# Designing a minibinder against the methyltransferase RlmM

The target was 23S rRNA (cytidine(2498)-2'-O)-methyltransferase RlmM from Alteromonadales.

Target sequence: MTAVDLGACPGGWTYQLVSRGINVEAVDNGAMAESLMATGLVKYQAADGFKYKPLDGHVDWLVCDMIEKPERVAQLMTDWLCSRKATSTIFNLKLPMKQRFQTVKALISTIIDALNERQIKHKLSAKHLYHDRDEITVIILTGAHLIQ

Starting binder sequence: MTEEQKNEVFDAIADGAGDEENEFIGTVEGYVEAALKAIDELEIDAETRKEALEFLLENSDLISDEFAEAIRKLLAAQ

Computed backbone of the complex, before any changes:
Amino acid sequence: MTAVDLGACPGGWTYQLVSRGINVEAVDNGAMAESLMATGLVKYQAADGFKYKPLDGHVDWLVCDMIEKPERVAQLMTDWLCSRKATSTIFNLKLPMKQRFQTVKALISTIIDALNERQIKHKLSAKHLYHDRDEITVIILTGAHLIQ
Amino acid sequence: MTEEQKNEVFDAIADGAGDEENEFIGTVEGYVEAALKAIDELEIDAETRKEALEFLLENSDLISDEFAEAIRKLLAAQ
């Protein structure tokens, strides 16, 4: 199983993926932890995450924790799913301190509309990370990951 | 509920859930407990609390399946 981690450094999500035996293309400009690099499962890519393309054209998982406007992140994740560069994605959206509900609904509606327009069957869920009250973690499953 | 009330409920859950350890595959029971506690701390009457819980079920795509199930159980017990 393969993954791309956009905004990977210092390596929190890459660590989780590697612990499951997943090969990771880790995209950032910072340093990765030496223990992660020593696993042999991480290929570091010093690149712009918004322009990056997976080395073999496709990965099973795209994860993204880049600090950017949530609309830009959502658009990028949607583009990867619609272009089949990734089967599924897990990403963070930074929310405002107030009016989080309407902000989240608008972002999710935009994503779902784009996926439906391209006829991509999906399951979307959102989860709170208890340490990051102003973020929501979105998971979008497509393709073979929808079995269950 | 008004749009302002919907935002207030969701903001309360987000603010109240901040201190539980949760990992990529962490425990959902801790998350559910923190979210329910945050609703209880809104200091609202029983009817308004019921409306808030119903609003969250109407938007179950934004909460965990376990939290939605806990809400269903609470509403069924009334």
């Amino acid at each position: 199983m393969t993954a791309v981690d956009l905004g990977a450094c210092p390596g929190g999500w890459t660590y989780q993926l590697v612990s499951r035996g997943i090969n990771v293309e880790a995209v950032d400009n910072g340093a990765m932890a030496e223990s992660l690099m020593a696993t042999g499962l991480v290929k570091y890519q010093a690149a712009d995450g918004f322009k990056y393309k997976p080395l073999d054209g496709h990965v099973d998982w795209l994860v993204c924790d880049m600090i950017e406007k949530p609309e830009r992140v959502a658009q990028l994740m949607t583009d990867w799913l619609c272009s089949r560069k990734a089967t599924s994605t897990i990403f963070n959206l930074k929310l405002p301190m107030k009016q989080r509900f309407q902000t989240v609904k608008a972002l999710i509606s935009t994503i779902i509309d784009a996926l439906n327009e391209r006829q991509i069957k999906h399951k979307l869920s959102a989860k709170h990370l208890y340490h990051d009250r102003d973020e929501i973690t979105v998971i979008i499953l497509t393709g073979a990951h929808l079995i269950q | 509920m008004t749009e302002e009330q919907k935002n207030e409920v969701f903001d309360a859950i987000a603010d109240g859930a901040g201190d539980e350890e949760n990992e990529f595959i962490g425990t959902v029971e801790g998350y559910v407990e923190a979210a329910l506690k945050a609703i209880d701390e809104l200091e609202i009457d029983a009817e308004t609390r019921k409306e808030a819980l119903e609003f969250l079920l109407e938007n179950s795509d934004l909460i965990s399946d376990e939290f939605a199930e806990a809400i269903r159980k609470l509403l069924a017990a009334q």

All structures and binding outcomes here are predictions, with no affinity measurements behind them.

## Helix 1 and the adjoining loop

The first step combined the binder edits Phe10→Asp, Glu20→Trp, Glu21→His and Ile25→Gln. In predicted binding, the variant fell far below the starting design, which remained the baseline. Phe10, in helix 1, had packed against the target's Arg100 and Phe101, whereas the three loop residues at most grazed target His131. No reliable complex emerged. Trading an aromatic ring for a small, charged group was a plausible cause, although no edit was tested alone.

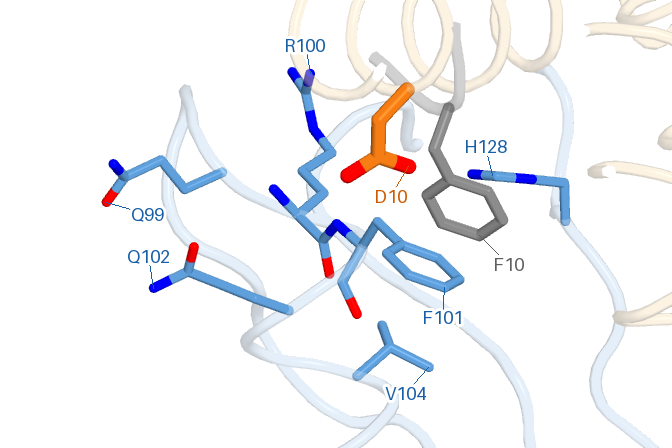
Phe10→Asp laid onto the earlier pose near target Arg100 and Phe101, with the old side chain gray, the new one orange and target residues blue. Each close-up shows one of several predicted models, with close polar atoms joined by dashes; a bond that most other predictions lack is treated as absent in the text.

The next step paired Ala14→Leu with Leu36→Asn. The computed verdict was beneficial, and both edits entered the baseline. Like the alanine, Leu14 rested on the target's Arg100 and His128, and the backbone of binder Asp11 gained a hydrogen bond to Arg100. Position 36, in helix 2, made no lasting target contact with either residue. Leucine may have filled the space better, but the credit belonged to the pair.

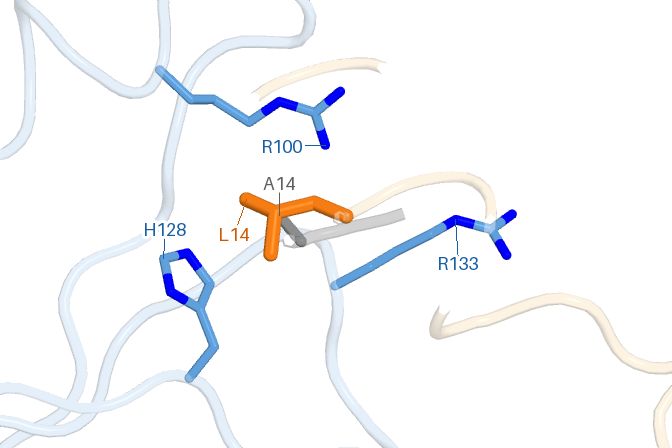
Ala14→Leu beside target Arg100, His128 and Arg133.

Asp15→Met was evaluated next and severely hurt predicted binding. Asp15, in helix 1, had formed a salt bridge with target Arg100. Neutral methionine cannot supply that pairing, which probably explains why the variant found no dependable pose.

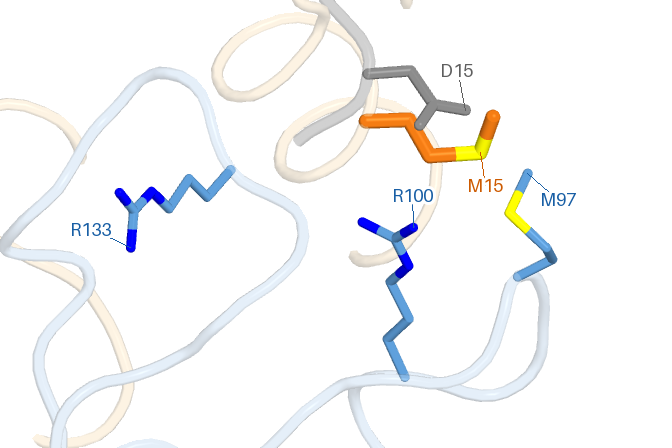
Asp15→Met near target Met97, Arg100 and Arg133.

## Helix 3 and its neighbours

For Phe10→Asp, Gly26→Phe, Asn59→Lys and Ile63→Gly together, the prediction was much worse binding. Besides removing the ring at position 10, this step altered a loop glycine that brushed target Tyr130 and two helix 3 residues. Asn59 had packed on the target's Phe101 and hydrogen-bonded to its Lys105, while the Ile63 backbone had bonded to its Lys127. Lysine facing lysine could repel, and glycine could loosen the helix, but with no convincing complex the causes stayed entangled.

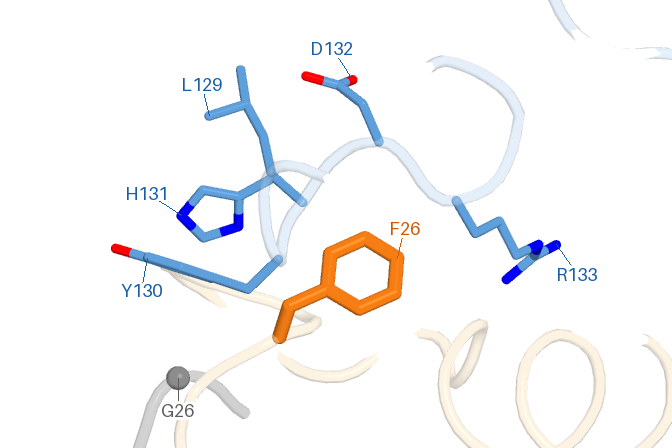
Gly26→Phe laid onto the earlier pose near target Tyr130 and His131.

The mutant carrying Phe55→Val and Leu62→Phe was expected to bind far less avidly than the baseline. Both original helix 3 residues had touched target Phe101. Leu62 had also packed against the target's Val104 and Ala126 and shared a backbone hydrogen bond with its His128. The variant could not be placed with confidence, and either edit might have been responsible.

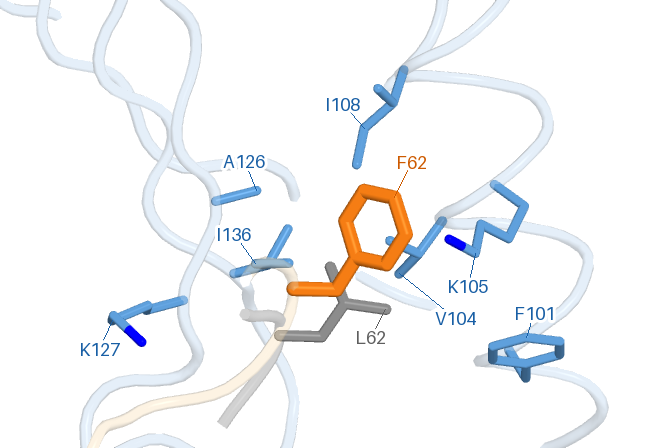
Leu62→Phe laid onto the earlier pose near target Phe101, Val104 and Ala126.

For predicted binding, Phe55→Leu alone was very harmful. The ring had lain against target Phe101, and without it no reliable pose remained. Leucine, like valine in the previous step, is hydrophobic but lacks a broad, flat face, so this contact appeared to need an aromatic shape.

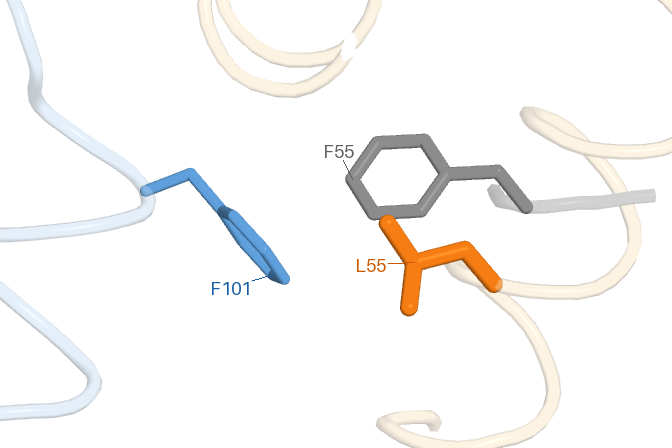
Phe55→Leu beside target Phe101.

## The surface around target Arg100 and His128

A variant with Glu3→Asp, Phe10→Tyr, Ile25→Phe and Asp61→Arg outperformed the baseline in predicted binding, and all four edits were kept. Tyr10 preserved the packing on target Arg100 and Phe101 and also reached His128, adding packing and a hydrogen bond of the kind its hydroxyl allows. In the binder's loop, Phe25 settled against target Tyr130 and His131, where isoleucine had only skimmed Tyr130. Position 3 stayed clear of the target, and position 61 remained marginal.

These gains seemed to outweigh some losses: binder Lys6 and Leu62 left target Phe101, and the Ile63 backbone lost its bond to target Lys127. The new aromatic contacts were the likeliest contributors, though neither was isolated.

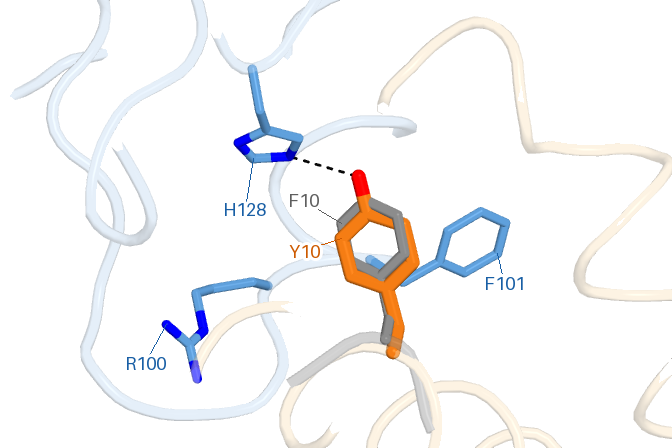
Phe10→Tyr among target Arg100, Phe101 and His128.

Leu14→Asp received a strongly detrimental computed verdict. Leu14 had by then been nestled among the target's Arg100, His128 and Arg133, and the variant had no credible pose. Two arginines might seem to invite an acid, but this site probably rewarded nonpolar packing against their side chains instead.

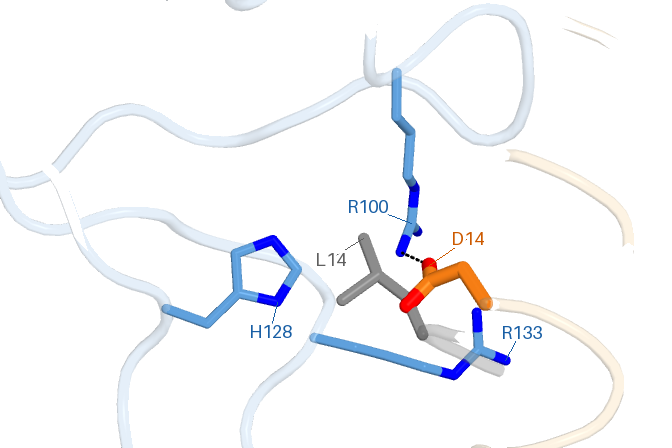
Leu14→Asp near target Arg100, His128 and Arg133.

Leu14→Phe also badly hurt modelled binding. It kept the position hydrophobic, yet no dependable complex formed. Since alanine and leucine had both been accommodated, the rigid ring was probably too bulky for the space among those same target residues.

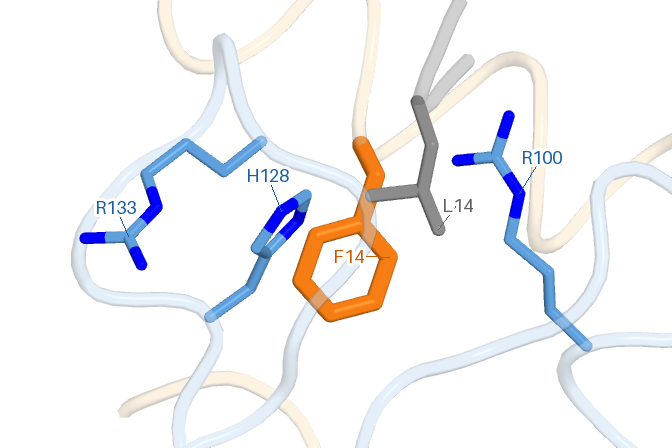
Leu14→Phe near target Arg100, His128 and Arg133.

For Asp11→Ser, the predicted result was much weaker binding. Asp11 had packed against the target's Lys98 and Arg100, hydrogen-bonded to the backbone of its Gln99 and Arg100, and formed a salt bridge with Arg100. Serine made only glancing contact with that arginine, and binder Leu14 lost its packing there too. The aspartate may thus have held the arginine in place for its neighbours.

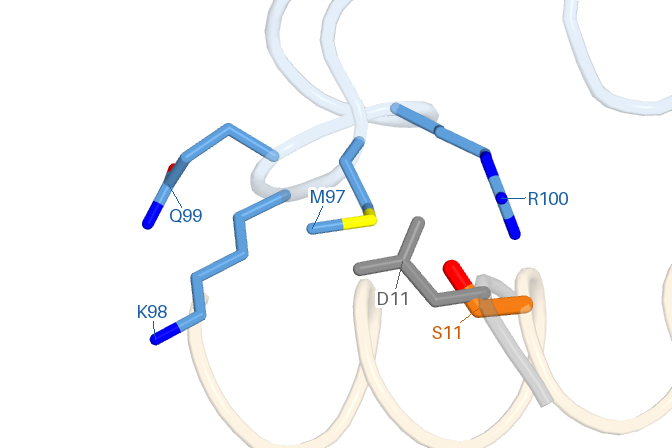
Asp11→Ser beside target Lys98, Gln99 and Arg100.

## Helical positions at and behind the interface

The Ala34→Ile mutant was predicted to bind more avidly and became the baseline. Neither residue at this helix 2 position made steady contact with the target, so the contacts did not explain the gain. Firmer packing within the binder was one possibility.

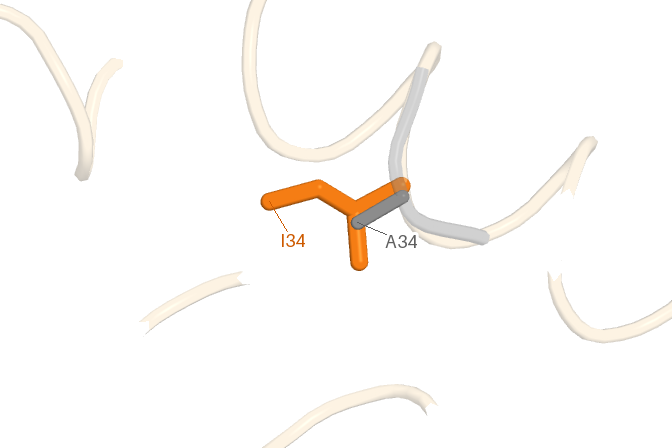
Ala34→Ile, with no target residue close enough to be drawn.

Together, Tyr10→Asp and Leu62→Asp were highly damaging to predicted binding, leaving no trustworthy pose. Tyr10 had contacted target Arg100, Phe101 and His128, while Leu62 had packed on target Ala126 and bonded to the His128 backbone. Both edits put charge where nonpolar surface had been, and their effects could not be separated.

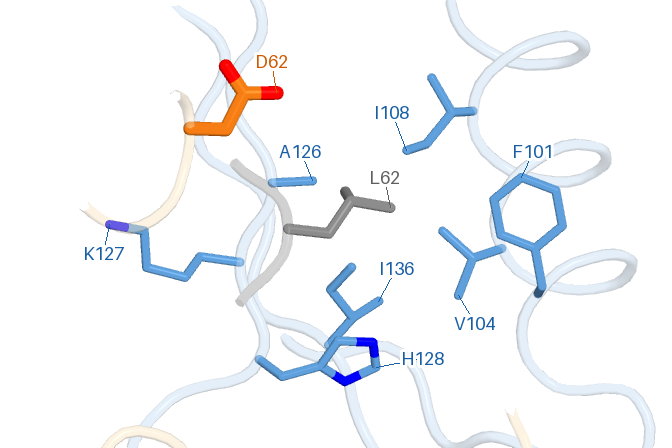
Leu62→Asp laid onto the earlier pose near target Val104, Ala126 and His128.

The Asp11→Asn variant fell far short of the baseline in computed binding. Asparagine still packed against and hydrogen-bonded to target Arg100, but the salt bridge vanished, and its bonding to the target backbone shifted from Gln99 and Arg100 to Lys98. Binder Leu14 again lost its packing on Arg100. New contacts, from binder Lys6 to target Phe101 and from binder Asp15 to target Arg133, did not compensate. Because asparagine nearly matches aspartate in shape, the charge itself appeared essential.

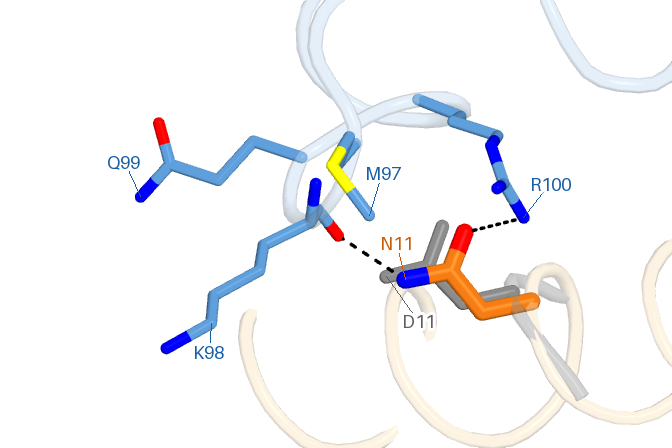
Asp11→Asn beside target Lys98, Gln99 and Arg100.

Val9→Leu was judged inconsequential for predicted binding and was not kept. Neither side chain at this helix 1 position engaged the target steadily. Binder Phe25 lost its packing on target Tyr130, without an evident cost.

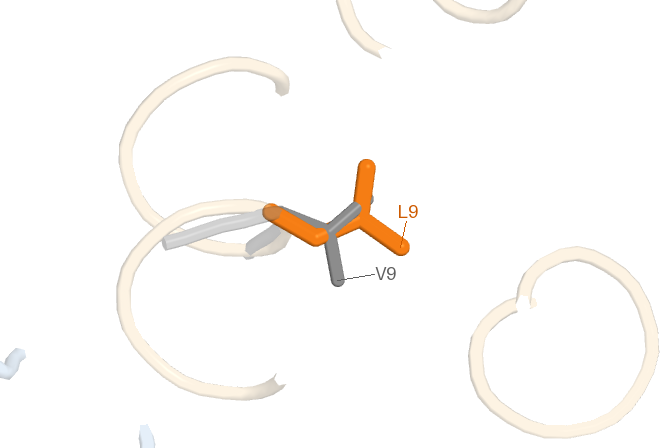
Val9→Leu, with no target residue close enough to be drawn.

Leu62→Phe, now evaluated alone, neither clearly helped nor hurt modelled binding, so leucine stayed. The ring kept the packing on target Ala126 and the backbone bond with His128, and extended to target Val104, Ile108 and Ile136. There was evidently room for it, but wider contact brought no predicted advantage. This tolerance also pointed to Phe55→Val as the problem in the earlier pair, although the baseline had since changed.

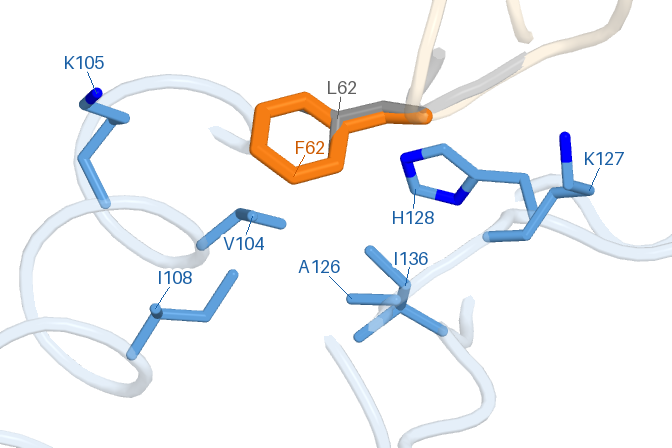
Leu62→Phe among target Val104, Ile108, Ala126 and Ile136.

For Asp11→Tyr, the computed outlook was far poorer binding. No reliable pose remained in place of the aspartate's network with target Lys98, Gln99 and Arg100. Like serine and asparagine, tyrosine lacks the negative charge, and its bulk may have added crowding.

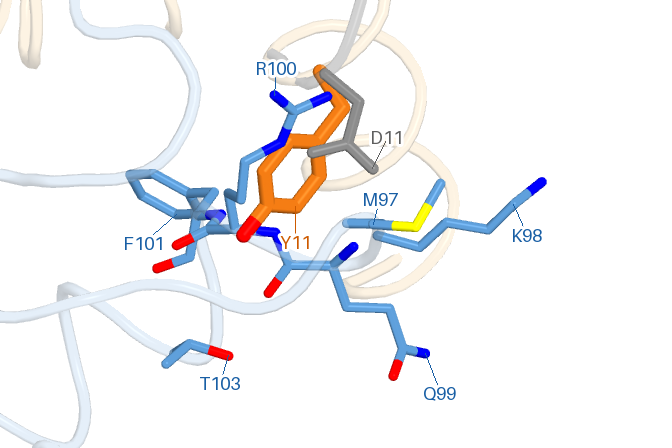
Asp11→Tyr laid onto the earlier pose near target Lys98, Gln99 and Arg100.

The Leu62→Ile mutant was expected to bind much less avidly than the baseline. Isoleucine retained both the packing on target Ala126 and the backbone bond with His128. Elsewhere, binder Tyr10 lost its packing on His128 and binder Phe25 its packing on target Tyr130, while binder Lys6 regained target Phe101. Branching next to the backbone, absent in leucine and phenylalanine, may have shifted the fit, though the contacts only partly explained so large a drop.

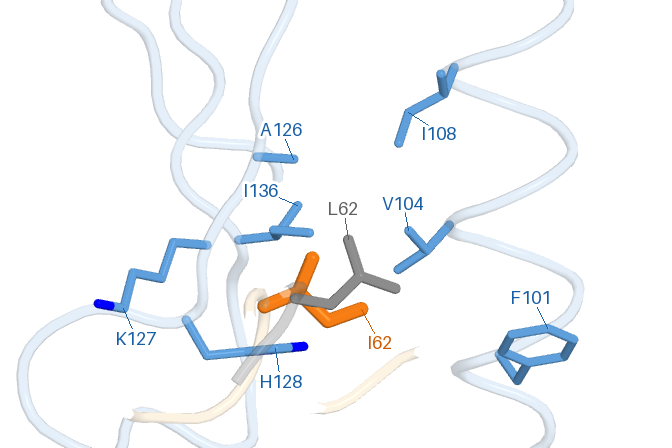
Leu62→Ile near target Val104, Ala126 and His128.

## What the target wants from a binder

The best design was the baseline established by Ala34→Ile, which also carried Glu3→Asp, Phe10→Tyr, Ala14→Leu, Ile25→Phe, Leu36→Asn and Asp61→Arg. It was predicted to bind far better than the starting design, with a confidently modelled interface.

Final binder sequence: MTDEQKNEVYDAILDGAGDEENEFFGTVEGYVEIANKAIDELEIDAETRKEALEFLLENSRLISDEFAEAIRKLLAAQ

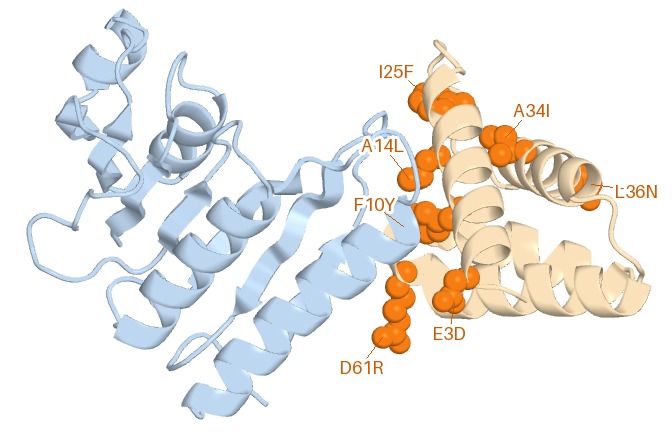
The final complex, with the target pale blue, the binder pale orange and side chains that differ from the start as orange spheres.

The predictions favored a binder organized around the target's Arg100, Phe101 and His128. Binder Asp11 and Asp15 supplied negative charge to the arginine, with Leu14 providing a medium-sized nonpolar side chain alongside. Aromatic residues suited binder positions 10 and 55 against target Phe101, and Tyr10 also reached His128. Phe25, though never tested alone, covered target Tyr130 and His131. Binder position 62 accepted leucine or phenylalanine beside target Ala126. Binder Asn7, never edited, hydrogen-bonded to target Gln102, and binder Asn59 packed on Phe101.

The predictions argued against neutral replacements at binder positions 11 and 15, an acid or a bulky ring at 14, an aliphatic side chain at 55, and isoleucine at 62. Aspartate at 10 or 62 appeared only in combinations, all predicted to bind much worse.